A methionine on one helix of a bacterial ACT domain-containing protein lay at the heart of the site approached by this nanobody.

Target sequence: MHAFHIHYRNTQGTLMRILTAVSRRGLEIHYLRALSSGSEHRADILLEVNPKQIGQLCRDWHAIVDVTDVRVGSPTPEMLGAAAGFGGPHPPASAGASGRSATAAMA

Starting nanobody: QVQLVESGGGLVQAGGSLRLSCAASGSTFSNYSMGWYRQAPGKERELVAAIGSSGGSTYYADSVKGRFTISRDNAKNTVYLQMNSLKPEDTAVYYCAANNIRTGEIYWGQGTQVTVSS

The predicted pose of the binder on its target:
């Protein structure tokens, strides 16, 4: 599991392009959240990927004009709790966070 | 090029429901992920919901989770947004968007107004 933090400017359609890059590759999204603070936007995505797939995705995202930065890191406890479906106050992915439809990637 | 036509917008009281439709033509619908954006006056256009080309994967903005449902009917080349428990904060122009899964190009509808009165 790898966490991706994708910073972008919200011109028209940028988030859809970010999500479409994931789903066109048939990848399951285990966690997705889109946040903004002022004019700055970030998408946080949890994926199960190997090193080749990480490289491919980062290249795809960097090719999107309004993507300003892509960072890869370890999942946070919040991301893992939401993906696992058990663990205190976080609902299962299928119960409240639309796990059957995923919260979740497009293509 | 795909052409998109939205319908189903209007005036509704808070707590009410609306169903938006977006008919696509001029291209193979299954090559597109579909989404609904909205833009309120003085705000950025935001992605509200999106659905993958196969219909299996969905996205919802946190502000609409549990209230809005996106679906698509590939036989009718149509994407829907069922909006329940509407709030005044949902007032916006709603735009249908299609993202070609191979080229990344995005096509936009003309928008439909949704107004939620308190």
């Amino acid at each position: 599991m790898h966490a991706f933090h994708i910073h972008y400017r919200n011109t028209q359609g940028t988030l859809m392009r970010i999500l479409t890059a994931v789903s066109r590759r048939g990848l399951e999204i285990h966690y997705l959240r889109a946040l903004s603070s002022g004019s700055e936007h970030r998408a946080d995505i949890l994926l199960e990927v190997n090193p080749k797939q990480i490289g491919q995705l980062c290249r795809d995202w960097h090719a999107i004009v309004d993507v300003t930065d892509v960072r890869v890191g370890s999942p946070t406890p919040e991301m893992l709790g939401a993906a696992a479906g058990f663990g205190g106050p976080h609902p299962p992915a299928s119960a409240g966070a639309s796990g059957r439809s995923a919260t979740a990637a497009m293509a | 090029q795909v052409q998109l036509v939205e319908s189903g917008g209007g005036l509704v009281q808070a707590g009410g429901s609306l169903r938006l439709s977006c008919a696509a033509s001029g291209s193979t619908f299954s090559n597109y992920s579909m989404g609904w954006y909205r833009q309120a006056p003085g705000k950025e256009r935001e992605l509200v919901a999106a659905i993958g080309s196969s219909g299996g994967s969905t996205y919802y903005a946190d502000s609409v989770k549990g209230r809005f449902t996106i679906s698509r009917d590939n036989a009718k080349n149509t994407v829907y947004l069922q909006m329940n428990s509407l709030k005044p904060e949902d007032t916006a122009v709603y735009y249908c968007a299609a993202n070609n899964i191979r080229t990344g190009e995005i096509y936009w509808g003309q928008g439909t107004q949704v107004t939620v009165s308190s």

All structures, and all gains, losses and neutral results, were estimated by computation rather than measured. Numbering is sequential along each chain, not an antibody scheme. Substituted residues belong to the nanobody, and the residues they touch to the target.

That methionine, the target's Met16, was initially surrounded by the nanobody's Tyr37, Leu47, Ala97 and Asn99. Each variant was built from and compared with the reference, the best design up to that point.

The first variant changed serine 33 to glycine in CDR1 and threonine 58 to isoleucine in CDR2. Ser33 had hydrogen-bonded to Thr20 and rested against Met106, while Thr58 had formed a backbone hydrogen bond with Ala104. Predicted binding was weaker, with no reliable pose. Glycine cannot supply serine's hydroxyl, which may have mattered.

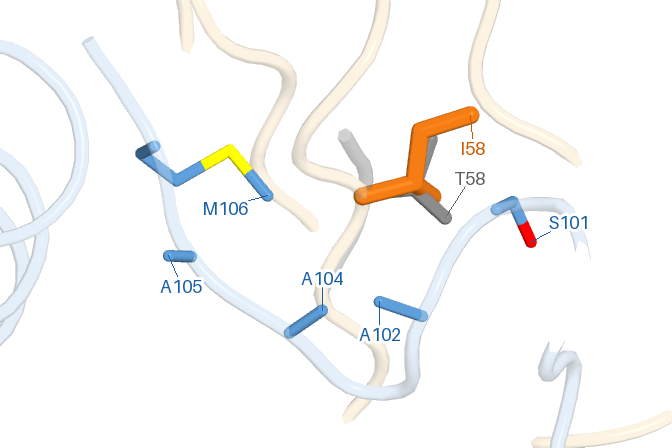
Threonine 58 to isoleucine on the reference pose near the target's Ala104 and Met106, with the old side chain gray, the new one orange and target residues blue. In every panel, a dashed line is a polar contact in that particular model; a bond that most other predictions lack is treated as absent in the text.

In CDR2, serine 57 to glycine was paired with threonine 58 to aspartate. Ser57 had grazed Ala105 and Met106, beside Thr58's bond to Ala104. The modelled interaction got weaker, and the complex could not be placed with confidence. Added flexibility or charge may have unsettled this backbone pairing.

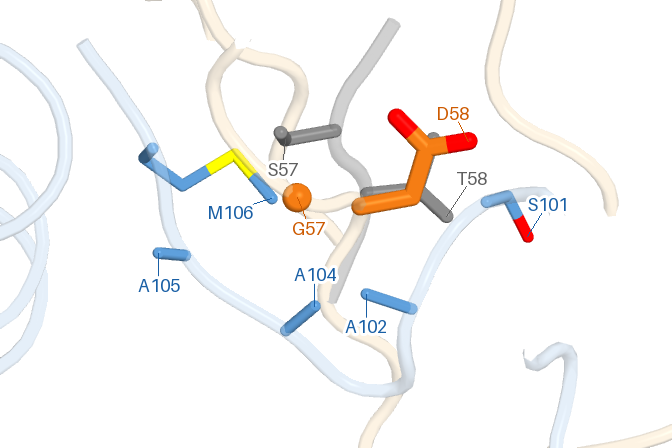
Threonine 58 to aspartate and serine 57 to glycine on the reference pose, near the target's Ala104, Ala105 and Met106.

Threonine 58 to leucine came with isoleucine 106 to tyrosine in CDR3. Thr58 had bonded to Ala104, and Ile106 had lain against Gly13 and Arg17. Computed binding went down, leaving the pose uncertain. An aromatic ring may have been too bulky against the helix.

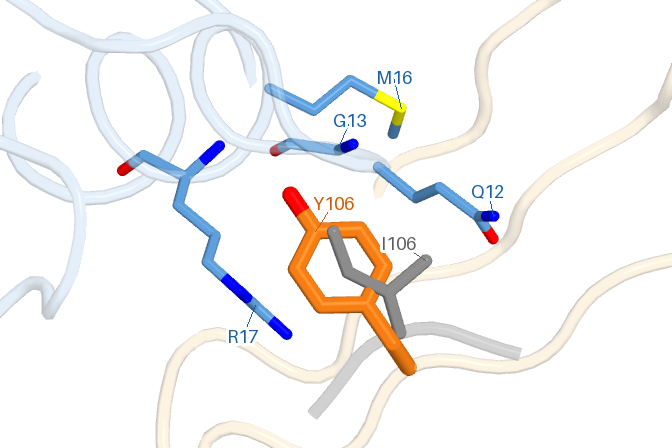
Isoleucine 106 to tyrosine on the reference pose, by the target's Gly13 and Arg17.

Another variant changed glycine 35 to serine in CDR1 and glycine 52 to asparagine in CDR2. Gly35 had just reached Met16, and Gly52 had brushed Met106 and Ala107. The predicted effect was negative, and no dependable pose emerged. Either site may have lacked room for a side chain.

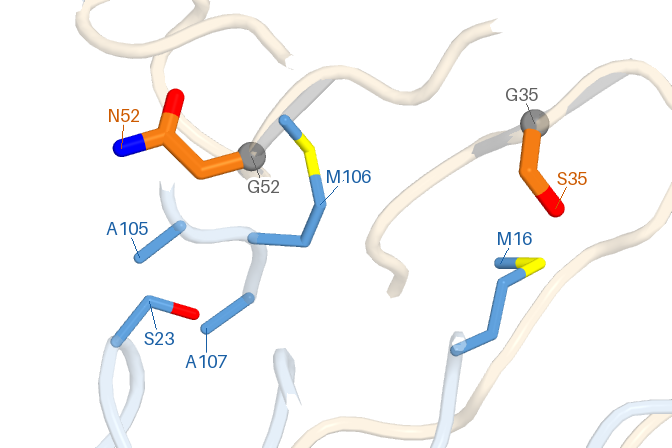
Glycine 52 to asparagine and glycine 35 to serine on the reference pose, with the target's Met16, Met106 and Ala107.

Glycine 35 to serine was then combined with threonine 58 to isoleucine, altering the residues by Met16 and Ala104 respectively. Predicted binding was weaker, again without a trustworthy pose. Both substitutions had appeared in earlier losses, but never alone, so neither could be singled out.

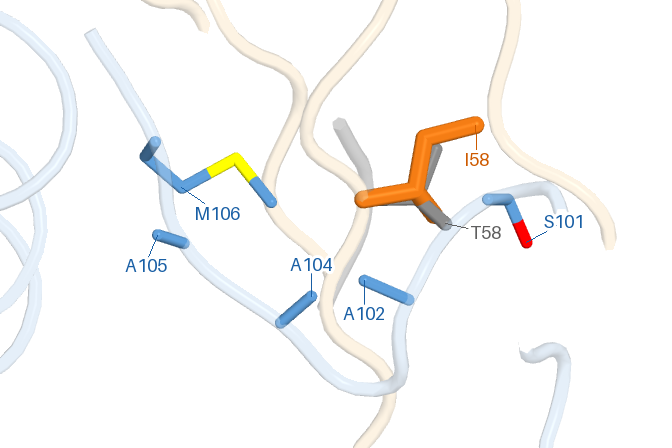
Threonine 58 to isoleucine on the reference pose, beside the target's Ala104 and Met106.

Threonine 58 to alanine accompanied glycine 104 to aspartate in CDR3. The old residues had used their backbones to hydrogen-bond with Ala104 and Arg17, respectively. Computed binding went down and the pose was unresolved. Aspartate can pair with arginine, but proximity alone apparently did not ensure a benefit.

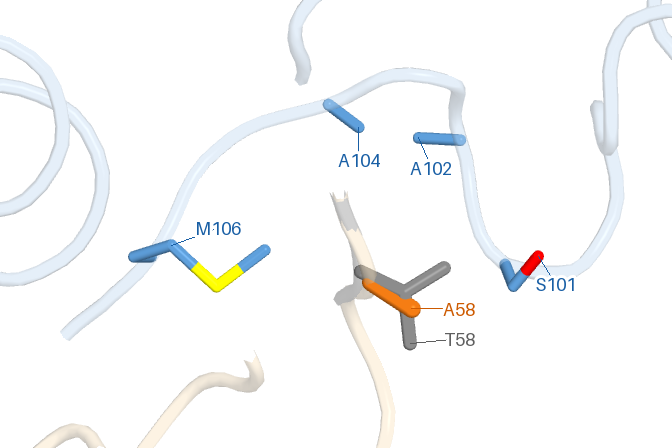
Threonine 58 to alanine on the reference pose, near the target's Ala104 and Met106.

The next variant changed serine 33 to leucine and, in CDR2, alanine 50 to phenylalanine, isoleucine 51 to tryptophan and glycine 55 to asparagine. Ser33 had bonded to Thr20, and it and Ala50 had leaned on Met106, which Ile51 only skimmed. Gly55 had no lasting partner. The modelled interaction got much stronger, and this became the reference.

In a shifted pose, Leu33 lay against Thr20 and Ser23, and Phe50 covered Met16, Leu19 and Ser23. Trp51 made no consistent contact, while Asn55 grazed Gly26 and Glu28. The nanobody's Ile101 moved from Thr20 to Arg24, and its Leu47 left Met16. Greater hydrophobic coverage of the helix plausibly helped, though no single substitution could be credited.

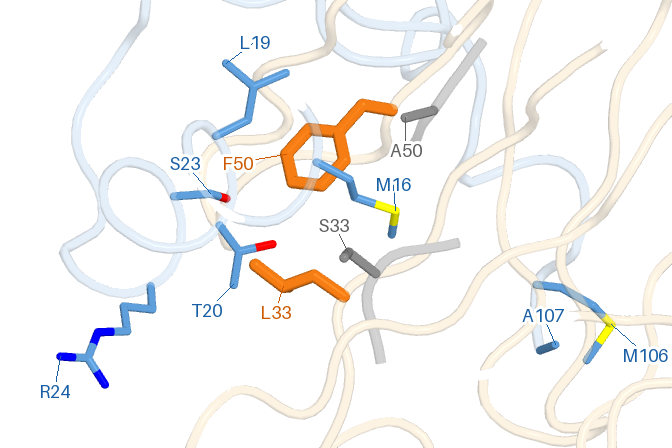
Serine 33 to leucine and alanine 50 to phenylalanine, with the target's Met16, Leu19, Thr20 and Ser23.

Phenylalanine 50 to tyrosine, serine 53 to threonine and serine 57 to aspartate in CDR2 joined asparagine 99 to aspartate in CDR3. Phe50 had covered Met16, Leu19 and Ser23, Ser53 had touched Ser23, and Ser57 had brushed Glu28. Asn99 had contacted Met16 and hydrogen-bonded to Thr20. Predicted binding was far weaker, with no credible pose. Burying a charge beside Met16, or placing one near the acidic Glu28, could have been costly.

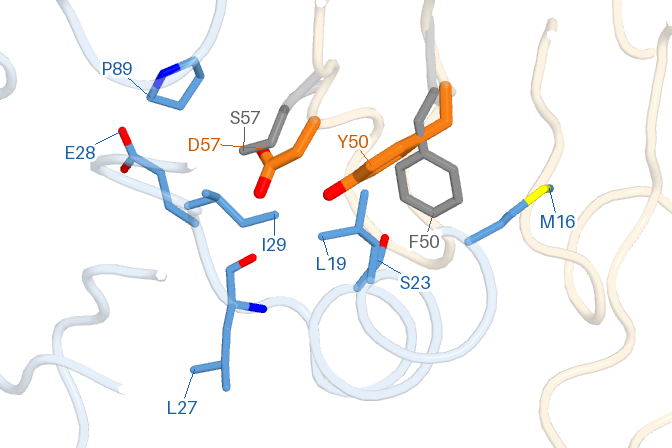
Phenylalanine 50 to tyrosine and serine 57 to aspartate on the reference pose, near the target's Met16, Leu19, Ser23 and Glu28.

Leucine 33 to phenylalanine was tried with glycine 56 to histidine in CDR2. Leu33 had sat on Thr20 and Ser23, whereas Gly56 had no regular contact. The predicted effect was strongly negative, and the pose was uncertain. The ring may have crowded the helix, or the loop may have needed glycine's flexibility.

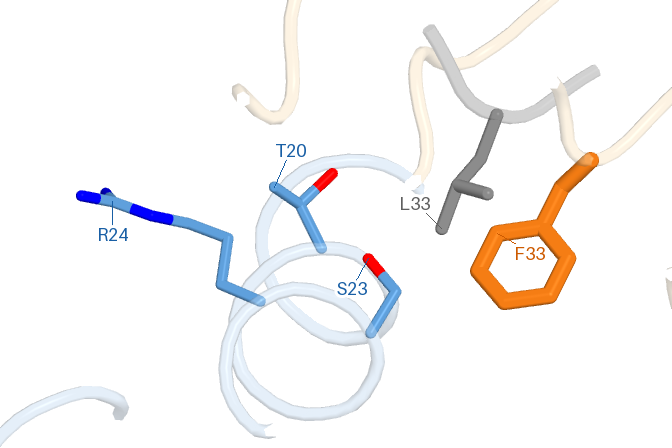
Leucine 33 to phenylalanine, by the target's Thr20, Ser23 and Arg24.

A further variant changed glycine 56 to phenylalanine, tyrosine 59 to glutamate, asparagine 99 to serine and isoleucine 106 to tyrosine. Gly56 had been free of the target, but Tyr59 in CDR2 had rested on Leu19 and Leu32, Asn99 on Met16 and Thr20, and Ile106 on Gly13 and Arg17. Computed binding went down sharply, and no pose was convincing. Glutamate would poorly suit two leucines, one of several possible causes.

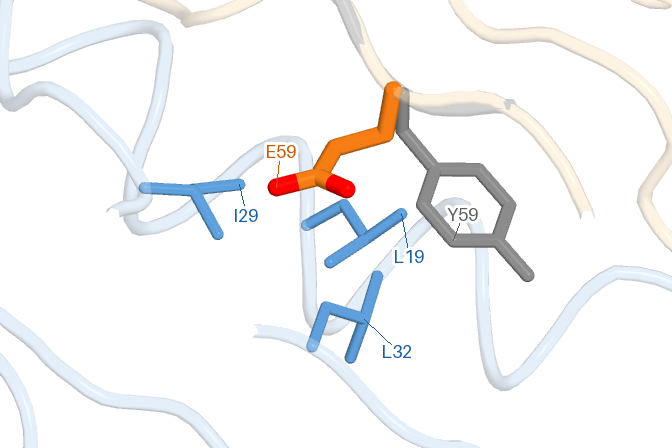
Tyrosine 59 to glutamate on the reference pose, facing the target's Leu19, Ile29 and Leu32.

Glycine 52 to glutamine and asparagine 55 to glutamine came with asparagine 99 to aspartate and isoleucine 106 to methionine. Gly52 had grazed Ser23, and Asn55 had grazed Gly26 and Glu28. Asn99 had engaged Met16 and Thr20, and Ile106 had met Gly13 and Arg17. The modelled interaction got much weaker, without a reliable pose. Charge beside Met16 was again a suspect, though an unproven one.

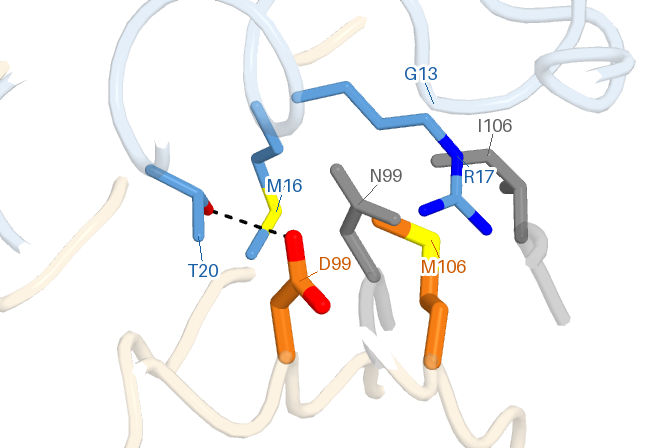
Asparagine 99 to aspartate and isoleucine 106 to methionine, with the target's Gly13, Met16, Arg17 and Thr20.

Leucine 33 to asparagine was paired with asparagine 99 to alanine. Leu33 had pressed on Thr20 and Ser23, and Asn99 had touched Met16 and hydrogen-bonded to Thr20. Predicted binding was stronger, so both were carried forward. The pose shifted, with Asn33 hydrogen-bonding to Thr20 and Ser23 while Ala99 fitted against Met16 and Thr20. The pair seemed to divide the work well, setting an amide by the two hydroxyls and a methyl group by the methionine.

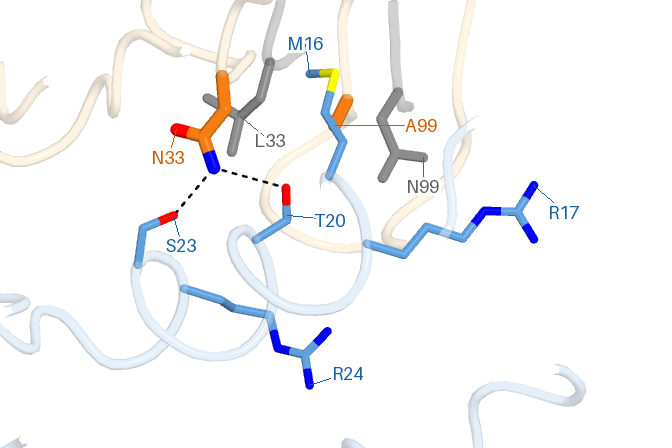
Leucine 33 to asparagine and asparagine 99 to alanine, along the target's Met16, Thr20 and Ser23.

Next came phenylalanine 50 to alanine and threonine 58 to alanine. Phe50 had covered Met16 and Leu19, and Thr58 by now only skimmed Pro91 and Pro92. Computed binding was essentially unchanged, and the reference stayed. Neither alanine held a steady contact, but the pose moved and the nanobody's Tyr59 reached Leu15. That may have compensated, and the ring at position 50 appeared dispensable in this setting.

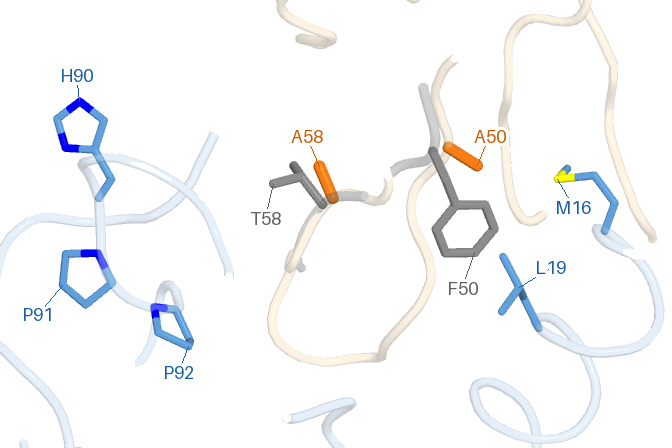
Threonine 58 to alanine and phenylalanine 50 to alanine, with the target's Met16, Leu19, Pro91 and Pro92.

Glycine 35 to valine, phenylalanine 50 to methionine, tyrosine 59 to leucine and isoleucine 106 to valine were made together. Gly35 had brushed Met16, Phe50 had lain on Met16 and Leu19, Tyr59 on Leu32, and Ile106 on Arg17. The predicted effect was severely negative, with the pose left undetermined. All the new side chains were hydrophobic, suggesting that shape mattered as well as polarity.

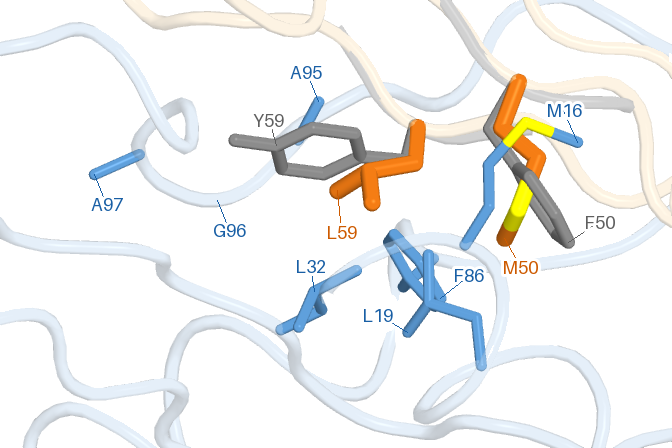
Tyrosine 59 to leucine and phenylalanine 50 to methionine on the reference pose, near the target's Met16, Leu19 and Leu32.

Tryptophan 51 to isoleucine, a reversion, accompanied serine 57 to glutamate. Neither old residue had kept a consistent contact with the target. The modelled interaction got stronger, making this the reference. Ile51 remained out of contact and Glu57 only grazed Ser23, while a shift in pose brought the nanobody's Tyr59 onto Ile29. The substituted residues' own contacts did not explain the gain.

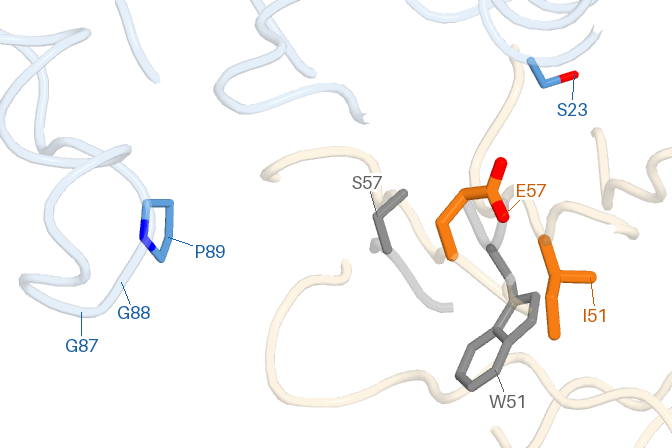
Serine 57 to glutamate and tryptophan 51 to isoleucine, with the target's Ser23 and Gly87 to Pro89.

Another pairing was asparagine 33 to serine with alanine 99 to arginine. Asn33 had hydrogen-bonded to Thr20 and Ser23, and Ala99 had nestled against Met16 and Thr20. Computed binding went down steeply, and no dependable pose was found. Arginine was probably too large and charged for that space, and the shorter serine may not have spanned both hydroxyls.

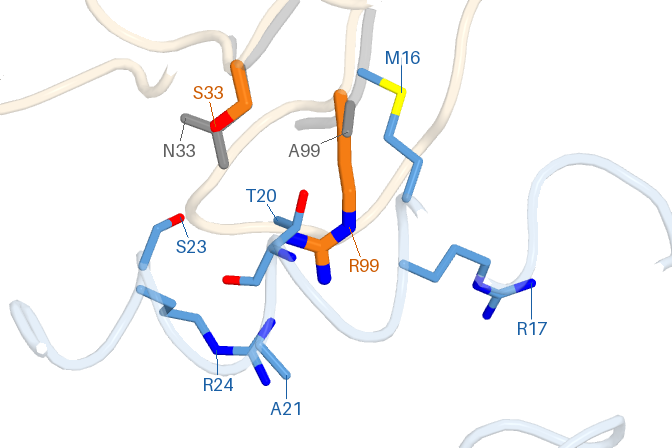
Alanine 99 to arginine and asparagine 33 to serine on the reference pose, by the target's Met16, Thr20 and Ser23.

Asparagine 55 to leucine was combined with glycine 104 to asparagine. Asn55 had no lasting contact by then, and Gly104 only brushed Arg17 and Arg24. Predicted binding was stronger, and both substitutions were kept. Leu55 settled on Gly26, while Asn104 lay against Arg17 and Thr20 and hydrogen-bonded to the Arg17 backbone. The nanobody's Glu57 gained a hydrogen bond to Ser23 and its Tyr59 one to the Ile29 backbone, although its Ile101 lost a backbone bond to Arg24. Filling two underused positions probably extended the interface.

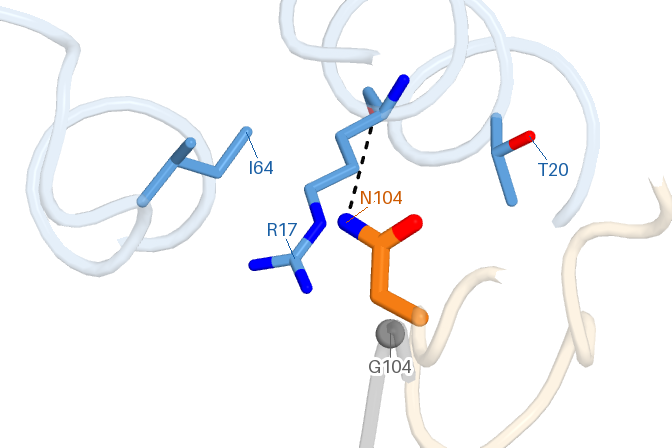
Glycine 104 to asparagine, beside the target's Arg17, Thr20 and Ile64.

That variant was the best overall, with a confidently modelled interface and much stronger predicted binding than the start. It differed from the starting nanobody by Asn33, Phe50, Leu55, Glu57, Ala99 and Asn104.

Final nanobody: QVQLVESGGGLVQAGGSLRLSCAASGSTFSNYNMGWYRQAPGKERELVAFIGSSLGETYYADSVKGRFTISRDNAKNTVYLQMNSLKPEDTAVYYCAAANIRTNEIYWGQGTQVTVSS

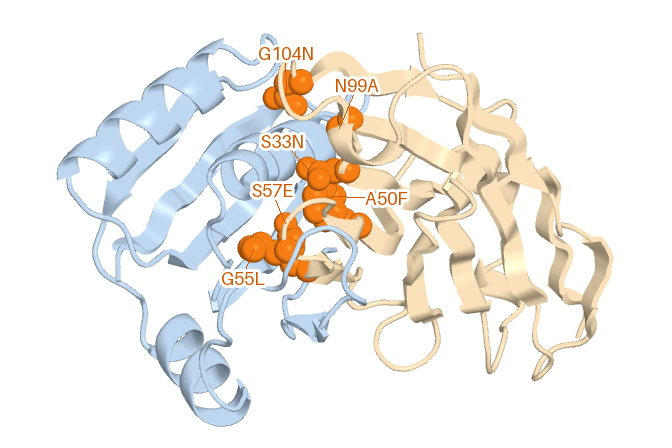
The final complex, with the target pale blue, the nanobody pale orange and side chains that differ from the start as orange spheres.

The predictions favored a largely nonpolar enclosure for the target's Met16, formed by the nanobody's Tyr37, Ala97, Ala99, Ile106 and Phe50, although that last ring appeared replaceable by alanine. Further along the helix they favored polar partners: Asn33 for Thr20 and Ser23, Glu57 for Ser23, and Asn104 for the Arg17 backbone. At the edge, Leu55 offered Gly26 a hydrophobic surface, and Tyr59 combined packing on Ile29 and Leu32 with a hydrogen bond. The unchanged framework contributed too, with Glu44 bonding to Asn10 and His41, Trp108 lying on Gln12 and Gly13, and residues 60 to 62 holding the target's tail around Met106.

The predictions disfavored variants with a charge at nanobody position 99, an aromatic ring at 33, or replacements for Gly35, Gly52, Gly56, Tyr59 or Ile106. Since those substitutions always came with others, they are best treated as cautions. Overall, the models favored close, uncharged packing around the methionine, with hydrogen-bonding side chains along the polar part of the helix.